Mutating a minibinder against a Paraphotobacterium marinum Fe/B12 periplasmic-binding protein

The target is an Fe/B12 periplasmic-binding domain-containing protein from Paraphotobacterium marinum, possibly just one domain of it, and the binder has 85 residues. Every structure here is modeled, so read each effect on binding as a prediction, not a measurement.

Target sequence: MLNLEGVLSMNPTLIIFDADSGPAQTIQQFKESGIKTITLNRPDTINNILRNINTIGKETGKSQLAEKLVYSNKLDIKKAQKLLPHHEIPGMFLMFRNDTLVTLGSNSLGNNWLKYLNIKNLNKVSNTKVNKESLLKTQAKIILIASEEKKMSDSYKKIFNLLKKNGTKIIFVPVLDIEKSGSSFGQTYYKLSKVIYGIN

Starting binder: MRRRRIFLFLIDSLSKAVAAYYFVKDVLIQLFKEEEEEEKGDEEEEELVIVLIFRVNKRRFVLNIEISKKGDKVKIKFSLEVEKE

Modelled complex:
């Protein structure tokens, strides 16, 4: 089904590859079939998110509406950027699921969010299960936690309470806000910037 | 609890592929739910088949997005398939 012929049998008017779906040979095969084919920019910069909105608009005949959507996002992006610190602040992005914490690594959506927020990710490798002893000793000043569930074991709650007493900011973020950031990215970005860096 | 149960297996981590899926879906919804297509409305039938190809943990997924617009009514249908290992 997911070969060239399987996709062509859907009679697509547009094929969109995400940035990591490669290889280039496969993409070229679809282009040679005569079907309009695009590859999304990596969302590792805010500009790439905005470019992706415009690219989809152009290739679907909705350029004017896409530009309006980009403009709306830019207004909120500017507000968020005014709140950012001038220097990176050390932090981490944690994912909580099934009573397990994972620190999100350099090739993750969480890392992209840390970069947008001017937070230096202390996890420089892949997603890694959290070691409770290392969490207690963390140099993080800001910890973002994505969770579908509010409940954590008492031992994690205790650790986060200790980190808060020592000045670390702990911010819980709904998973959907992070994953559905594309068309309303600016709103989420401004919301998080206010929670993290706002005075009131 | 979760309205997107067919895709719950994609949210076990904050993957860029899951974000790409939601990004394309949400952008297309915004672009095609706009109501300002009133002129020449009698023959304003749009039929688009958009295929998003993305990868999660080495597996490729194909999201088929069928958009049909007739007058001021828009119908968007999603179906997801996974590459067999």
């Amino acid at each position: 089904m997911l070969n060239l012929e399987g996709v062509l049998s859907m009679n697509p008017t547009l094929i969109i590859f995400d940035a990591d779906s490669g290889p280039a040979q496969t993409i070229q095969q679809f282009k040679e079939s005569g079907i309009k084919t695009i590859t999304l920019n990596r969302p590792d910069t805010i500009n790439n998110i905005l470019r992706n909105i415009n690219t989809i608009g152009k290739e679907t005949g909705k350029s004017q509406l896409a530009e309006k959507l980009v403009y709306s996002n830019k207004l909120d992006i500017k507000k968020a950027q005014k709140l950012l610190p001038h220097h990176e602040i050390p932090g981490m992005f944690l994912m909580f699921r099934n009573d397990t914490l994972v620190t999100l690594g350099s090739n993750s959506l969480g890392n992209n969010w840390l970069k947008y927020l001017n937070i230096k990710n202390l996890n420089k490798v892949s997603n890694t299960k959290v070691n409770k002893e290392s969490l207690l000793k963390t140099q993080a000043k800001i910890i973002l936690i994505a969770s579908e569930e509010k409940k954590m074991s008492d031992s994690y709650k205790k650790i986060f309470n200790l980190l808060k007493k020592n000045g670390t900011k702990i911010i819980f973020v709904p998973v959907l806000d992070i994953e559905k950031s594309g068309s309303s990215f600016g709103q989420t970005y401004y919301k998080l910037s206010k929670v993290i860096y706002g005075i009131n | 609890m979760r309205r997107r149960r067919i895709f719950l297996f994609l949210i076990d981590s904050l993957s860029k592929a899951v974000a790409a899926y939601y990004f394309v879906k949400d952008v297309l919804i915004q672009l095609f739910k706009e109501e300002e297509e009133e002129e020449k409305g009698d023959e304003e039938e749009e039929e688009l088949v958009i295929v998003l190809i993305f990868r999660v943990n080495k597996r490729r997924f194909v999201l088929n997005i069928e958009i049909s617009k007739k007058g001021d009514k828009v119908k968007i249908k999603f179906s997801l398939e996974v590459e067999k290992e």

The binder's first strand, from V49 to I53, pairs through backbone hydrogen bonds with target residues T13 to D18. Its helix lies along target I56, K62, L65 and S183, and the loop before that helix reaches target M95, R97 and L109. Each design mutates the template, meaning the best binder so far. Residues belong to the binder unless labeled as the target's.

Design 1. The mutations are F23S and I50W. F23 packs against target N52, I53, I56 and G182, and I50 against target L14 and I16. Given this pair, the model expects greatly diminished binding. W50 extends to target I56, E59 and T60, while S23 only grazes its surroundings. Removing a ring from a hydrophobic patch is probably costly, though the bulky tryptophan may share the blame.

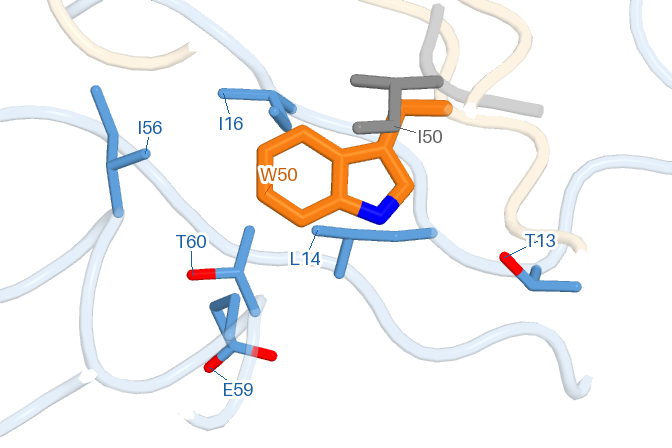
I50W beside target L14, I16, I56, E59 and T60, with the old side chain in gray, the new one in orange and target residues in blue. Each close-up shows one of several predicted models, with close polar atoms joined by dashes; some don't hold up in repeat predictions, and the text doesn't count them.

Design 2. This combines S13K, I53Y and V62L. S13 has no steady partner, I53 rests on target F17 and F30, and V62 on target M10. The variant is predicted to bind less tightly than the template. K13 finds no partner either, and L62 adds target L2 and V7. Y53 hydrogen-bonds to target S21 but loses target F30 and the backbone pairing with target D18, suggesting that tyrosine fits this strand position poorly.

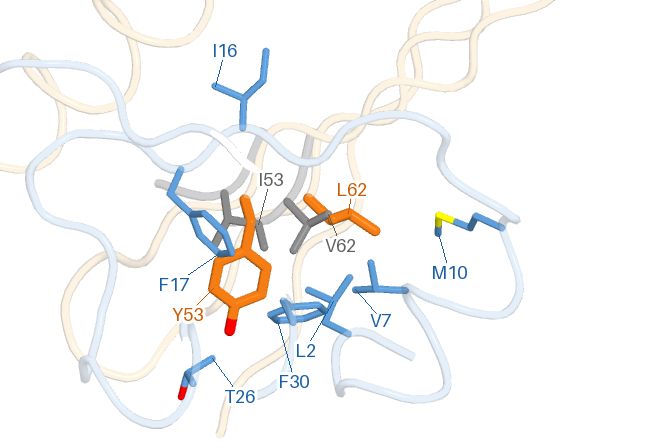
I53Y and V62L among target L2, V7, M10, I16, F17 and F30.

Design 3. V27A comes with F54W. V27 sits against target I56 and S183, and F54 against target D18. With both, predicted binding comes out weaker than the template's. A27 scarcely reaches valine's partners, and W54 still meets only target D18. The helix likely loses useful packing while the larger ring adds little.

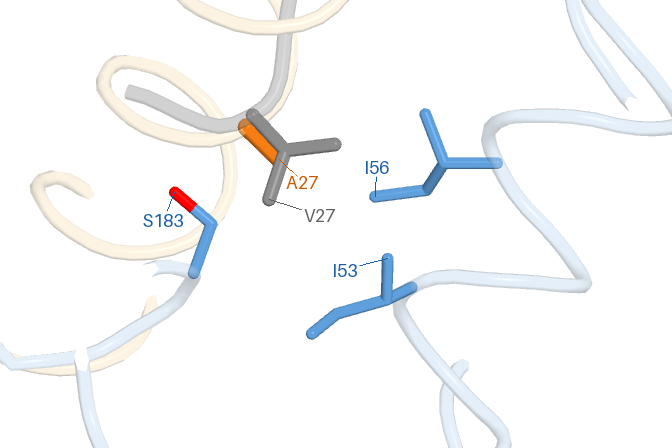
V27A with target I53, I56 and S183.

Design 4. I53Y and V62M are joined by V82L. I53 contacts target F17 and F30, V62 contacts target M10, and V82 has no consistent contact. As long as these are included, the binder is expected to underperform the template. M62 adds target L2, and L82 stays off the interface. Y53 again gives up target F30 and the pairing with target D18. That repeat makes tyrosine the main suspect, although it is never tested alone.

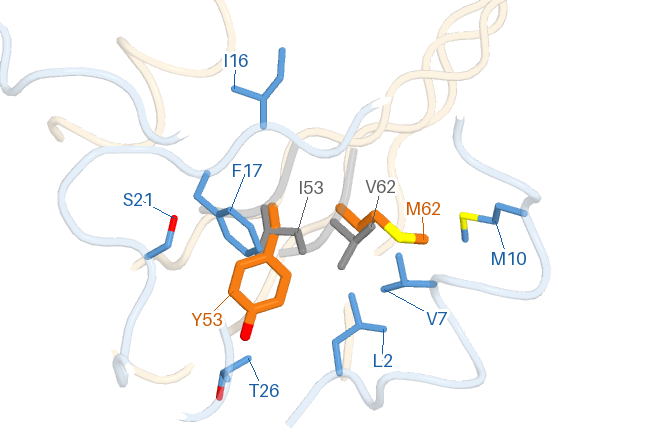
I53Y and V62M near target L2, V7, M10, F17 and S21.

Design 5. Here K16Y and E47Q are examined. K16 hydrogen-bonds to target N107 and leans on target S108, while E47 just brushes target T13. Predicted binding is enhanced, and this becomes the template, with both mutations carried forward. Y16 packs against target R42, P43, N107, S108 and N112, and hydrogen-bonds to target D44 and N112. Q47 makes no lasting contact, so tyrosine is the likelier contributor: its ring offers a broad surface and its hydroxyl suits these polar neighbors.

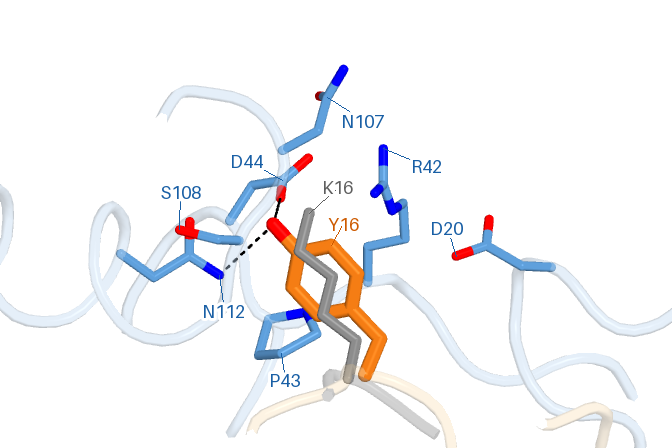
K16Y amid target R42, P43, D44, N107, S108 and N112.

Design 6. The mutations are L14T, V24A and R55N. In this template L14 nestles among target M95, L104, I178 and E179, V24 lightly touches target I16, L40 and I56, and R55 hydrogen-bonds to the backbone of target S21. With these in place, modeled binding is far weaker than the template's. T14 forms a backbone hydrogen bond with target L109 but keeps only target L104 of its packing partners, and N55 loses arginine's bond. Threonine is plausibly too small and polar for this largely hydrophobic pocket.

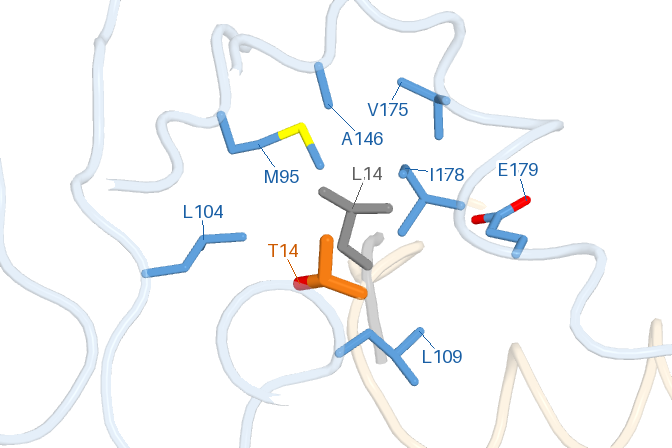
L14T with target M95, L104, L109, I178 and E179.

Design 7. This one has Q30R, V51A and E83D. Q30 lies on target L69 and S183, V51 on target M10 and P12, and E83 hydrogen-bonds to the backbone of target L2. Given these, the model expects essentially unaltered binding, and the template stays. R30 hydrogen-bonds to target S183, while D83 loses its bond. A51 sheds its side-chain packing but keeps the strand pairing. The backbone may matter most at 51, or gains and losses may cancel.

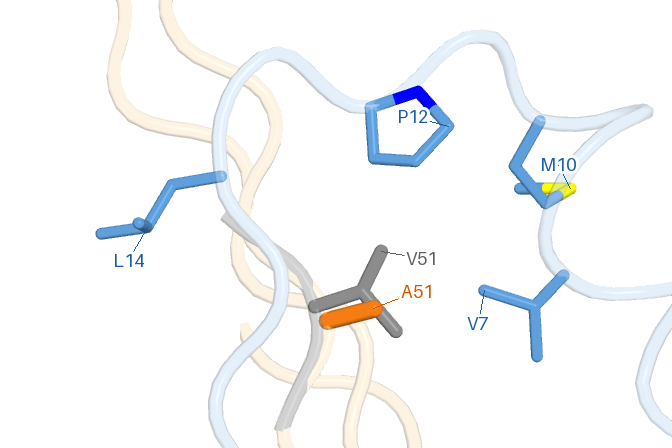
V51A next to target V7, M10, P12 and L14.

Design 8. S13N, L14Q and F54L go in together. S13 skims target M95 and E179, L14 occupies its pocket by target L104 and I178, and F54 rests on target D18. This variant is predicted to bind much less tightly than the template. L54 keeps its partner, but the loop shifts: N13 only grazes target N107, and Q14 is out of the pocket, loosely near target S106, N107, S126 and N127. As in design 6, the pocket seems to disfavor a polar side chain.

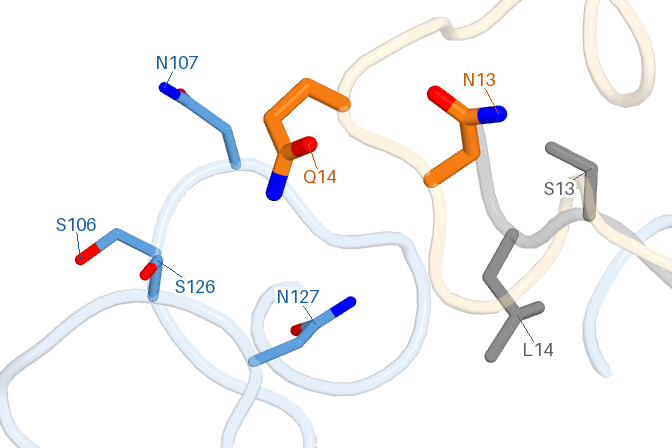
L14Q and S13N, with the old binder laid onto the new pose, near target S106, N107, S126 and N127.

Design 9. V51A is paired with L52E and E81R. V51 packs against target M10 and P12, L52 against target I16, and E81 hardly reaches target M10. With these, computed binding comes out weaker than the template's. A51 again keeps only its backbone bonds, E52 stays on target I16, and R81 hydrogen-bonds to the backbone of target G6. Since V51A is tolerated in design 7, I suspect the glutamate, which puts a charge against a hydrophobic side chain.

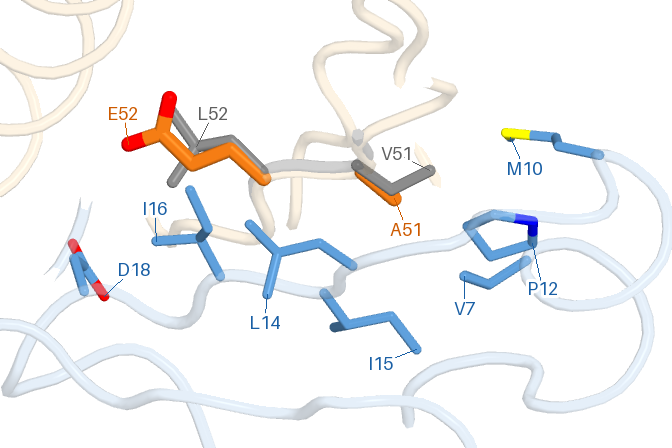
V51A and L52E alongside target M10, P12, L14, I16 and D18.

Design 10. The mutations are I53H, R60L and E83V. I53 packs among target L2, V7, F17 and F30, while R60 and E83 hydrogen-bond to the backbones of target S21 and L2, respectively. As long as this trio is included, the binder is expected to fall far short of the template. H53 holds the strand pairing and bonds to target S21, but packs only on target F17. L60 loses steady contact, and V83 merely rests on target L2. Thinner hydrophobic packing and the lost side-chain hydrogen bonds could both contribute.

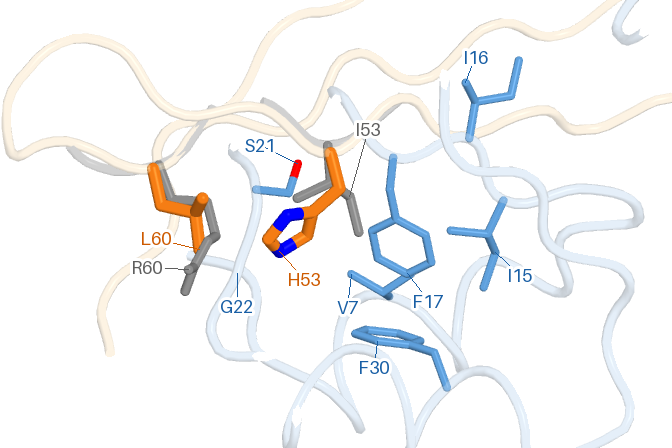
I53H and R60L with target V7, I16, F17, S21 and F30.

Design 11. Here we look at F32W and L52V. F32 lies against target T60 and K62, and L52 against target I16. Predicted binding is diminished. V52 retains its partner, but W32 loses target T60, and neighboring L31 comes away from target I56. The larger ring may unsettle this part of the helix, though the shorter valine could also cost something.

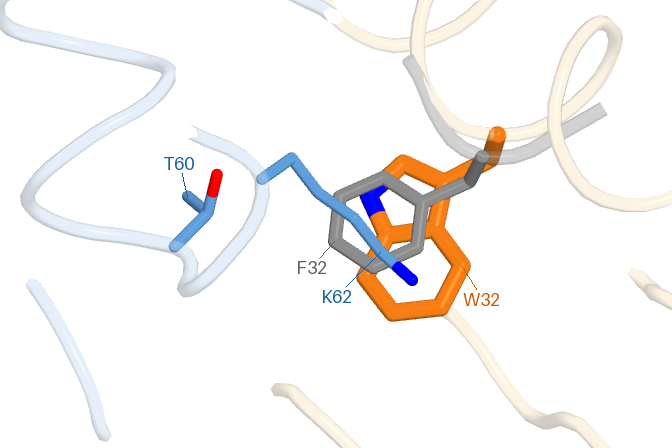
F32W beside target T60 and K62.

Design 12. This combines V51A, I53K and F54M, all on the pairing strand. V51 contacts target M10 and P12, I53 target L2, V7, F17 and F30, and F54 target D18. With these in place, predicted binding is far weaker than the template's. The model finds no reliable pose, so contacts cannot explain the result. My guess is that lysine's charge is unwelcome in isoleucine's hydrophobic site.

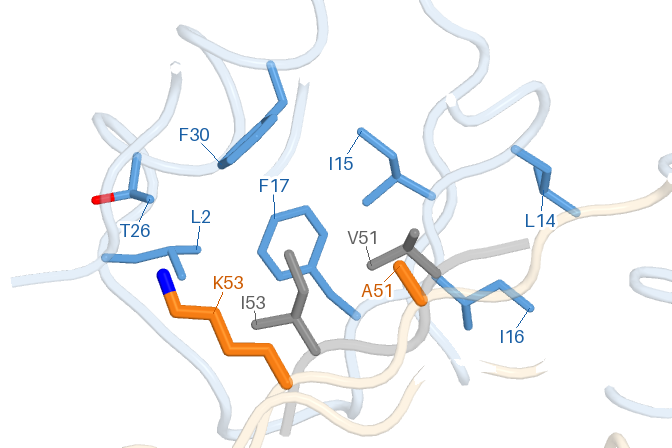
I53K and V51A, with the variant laid onto the earlier design's pose, near target L2, L14, I16, F17 and F30.

Design 13. The mutations are E35Q, V51I and L52V. E35 forms a salt bridge with target K62 and touches target L65, V51 meets target M10 and P12, and L52 meets target I16. Given these, the model expects diminished binding. Q35 loses the salt bridge, and V52 keeps its partner. I51 reaches target V7, but I53 loses that contact and V62 loses target M10, hinting at crowding. L52V, shared with design 11, is another candidate.

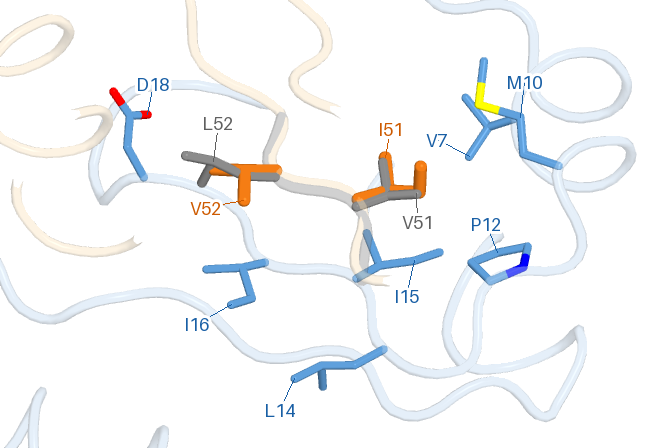
V51I and L52V along target V7, M10, P12, L14 and I16.

Design 14. A17K, V18H and L31Y all change the helix. A17 barely reaches target D18, V18 rests on target E179, and L31 fits among target I56, K62, L65 and A66. This variant is predicted to bind much less tightly than the template. Its placement is too uncertain to read contacts from. All three side chains grow, and tyrosine might overfill the space around L31, but that is speculation.

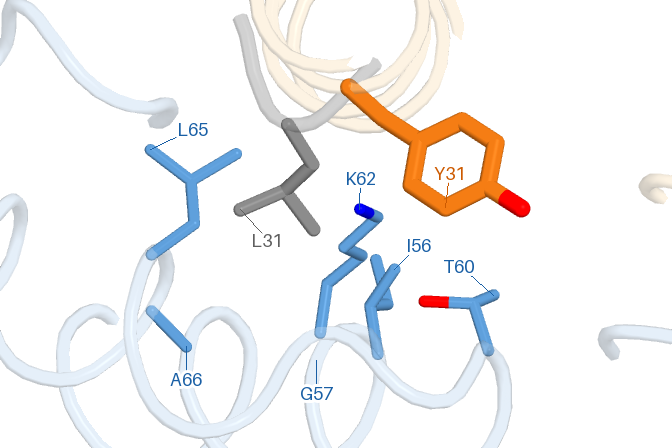
L31Y with target I56, G57, T60, K62, L65 and A66.

Design 15. This has S13P, E34L and E35Q. S13 brushes target M95 and E179, E34 brushes target L65, and E35 makes its salt bridge with target K62. With these, predicted binding comes out stronger than the template's, and all three are kept. P13 packs against target M95 and R97, L34 against target L65 and L69, and Q35 stays on target K62 without the bridge. Nearby, L10 gains a backbone hydrogen bond to target R97, and L14 trades target M95 for target F93. Proline may steady the loop while leucine covers a hydrophobic patch, but their shares cannot be separated.

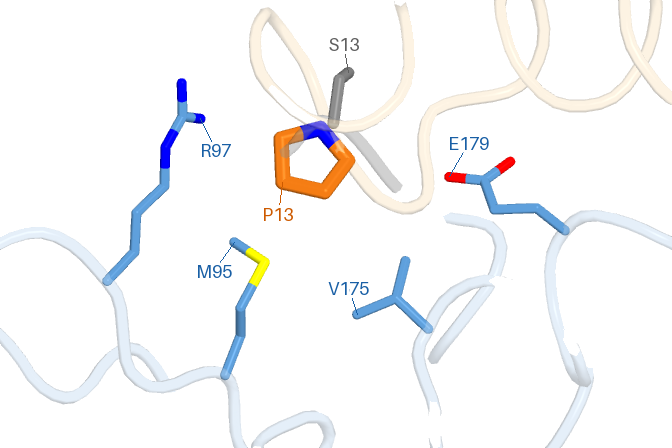
S13P with target M95, R97, V175 and E179.

Design 15 is the best overall, with a confidently modeled interface and better predicted binding than the starting binder. It carries S13P, K16Y, E34L, E35Q and E47Q.

Final binder: MRRRRIFLFLIDPLSYAVAAYYFVKDVLIQLFKLQEEEEKGDEEEEQLVIVLIFRVNKRRFVLNIEISKKGDKVKIKFSLEVEKE

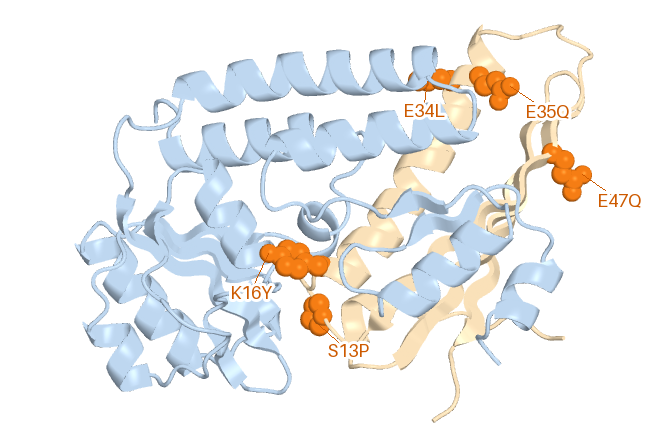
The final complex, with the target in pale blue, the binder in pale orange and side chains that differ from the start as orange spheres.

So what does this target want? Every design changes several residues, so single-position preferences are inferences. On the strand, the predictions favor intact backbone pairing from V49 to I53, with isoleucine at 53 against target V7, F17 and F30, and leucine at 52 on target I16. Position 51 appears to tolerate alanine. In the loop, they favor leucine at 14 in the pocket by target F93, L104 and I178, with proline just before it.

On the helix, they favor tyrosine at 16 for both packing and hydrogen bonding around target D44 and N112. Beyond it comes a hydrophobic face of F23, V27, L31 and L34, spanning target I53, I56, L65 and L69. The salt bridge from position 35 seems dispensable, at least alongside P13 and L34.

The predictions argue against polar residues at 14, tyrosine, histidine or lysine at 53, a charge at 52, and shrinking 23 or 27. Bigger rings at 31, 32, 50 and 54 appear only in designs predicted to bind more weakly, so extra bulk there is a doubtful bet.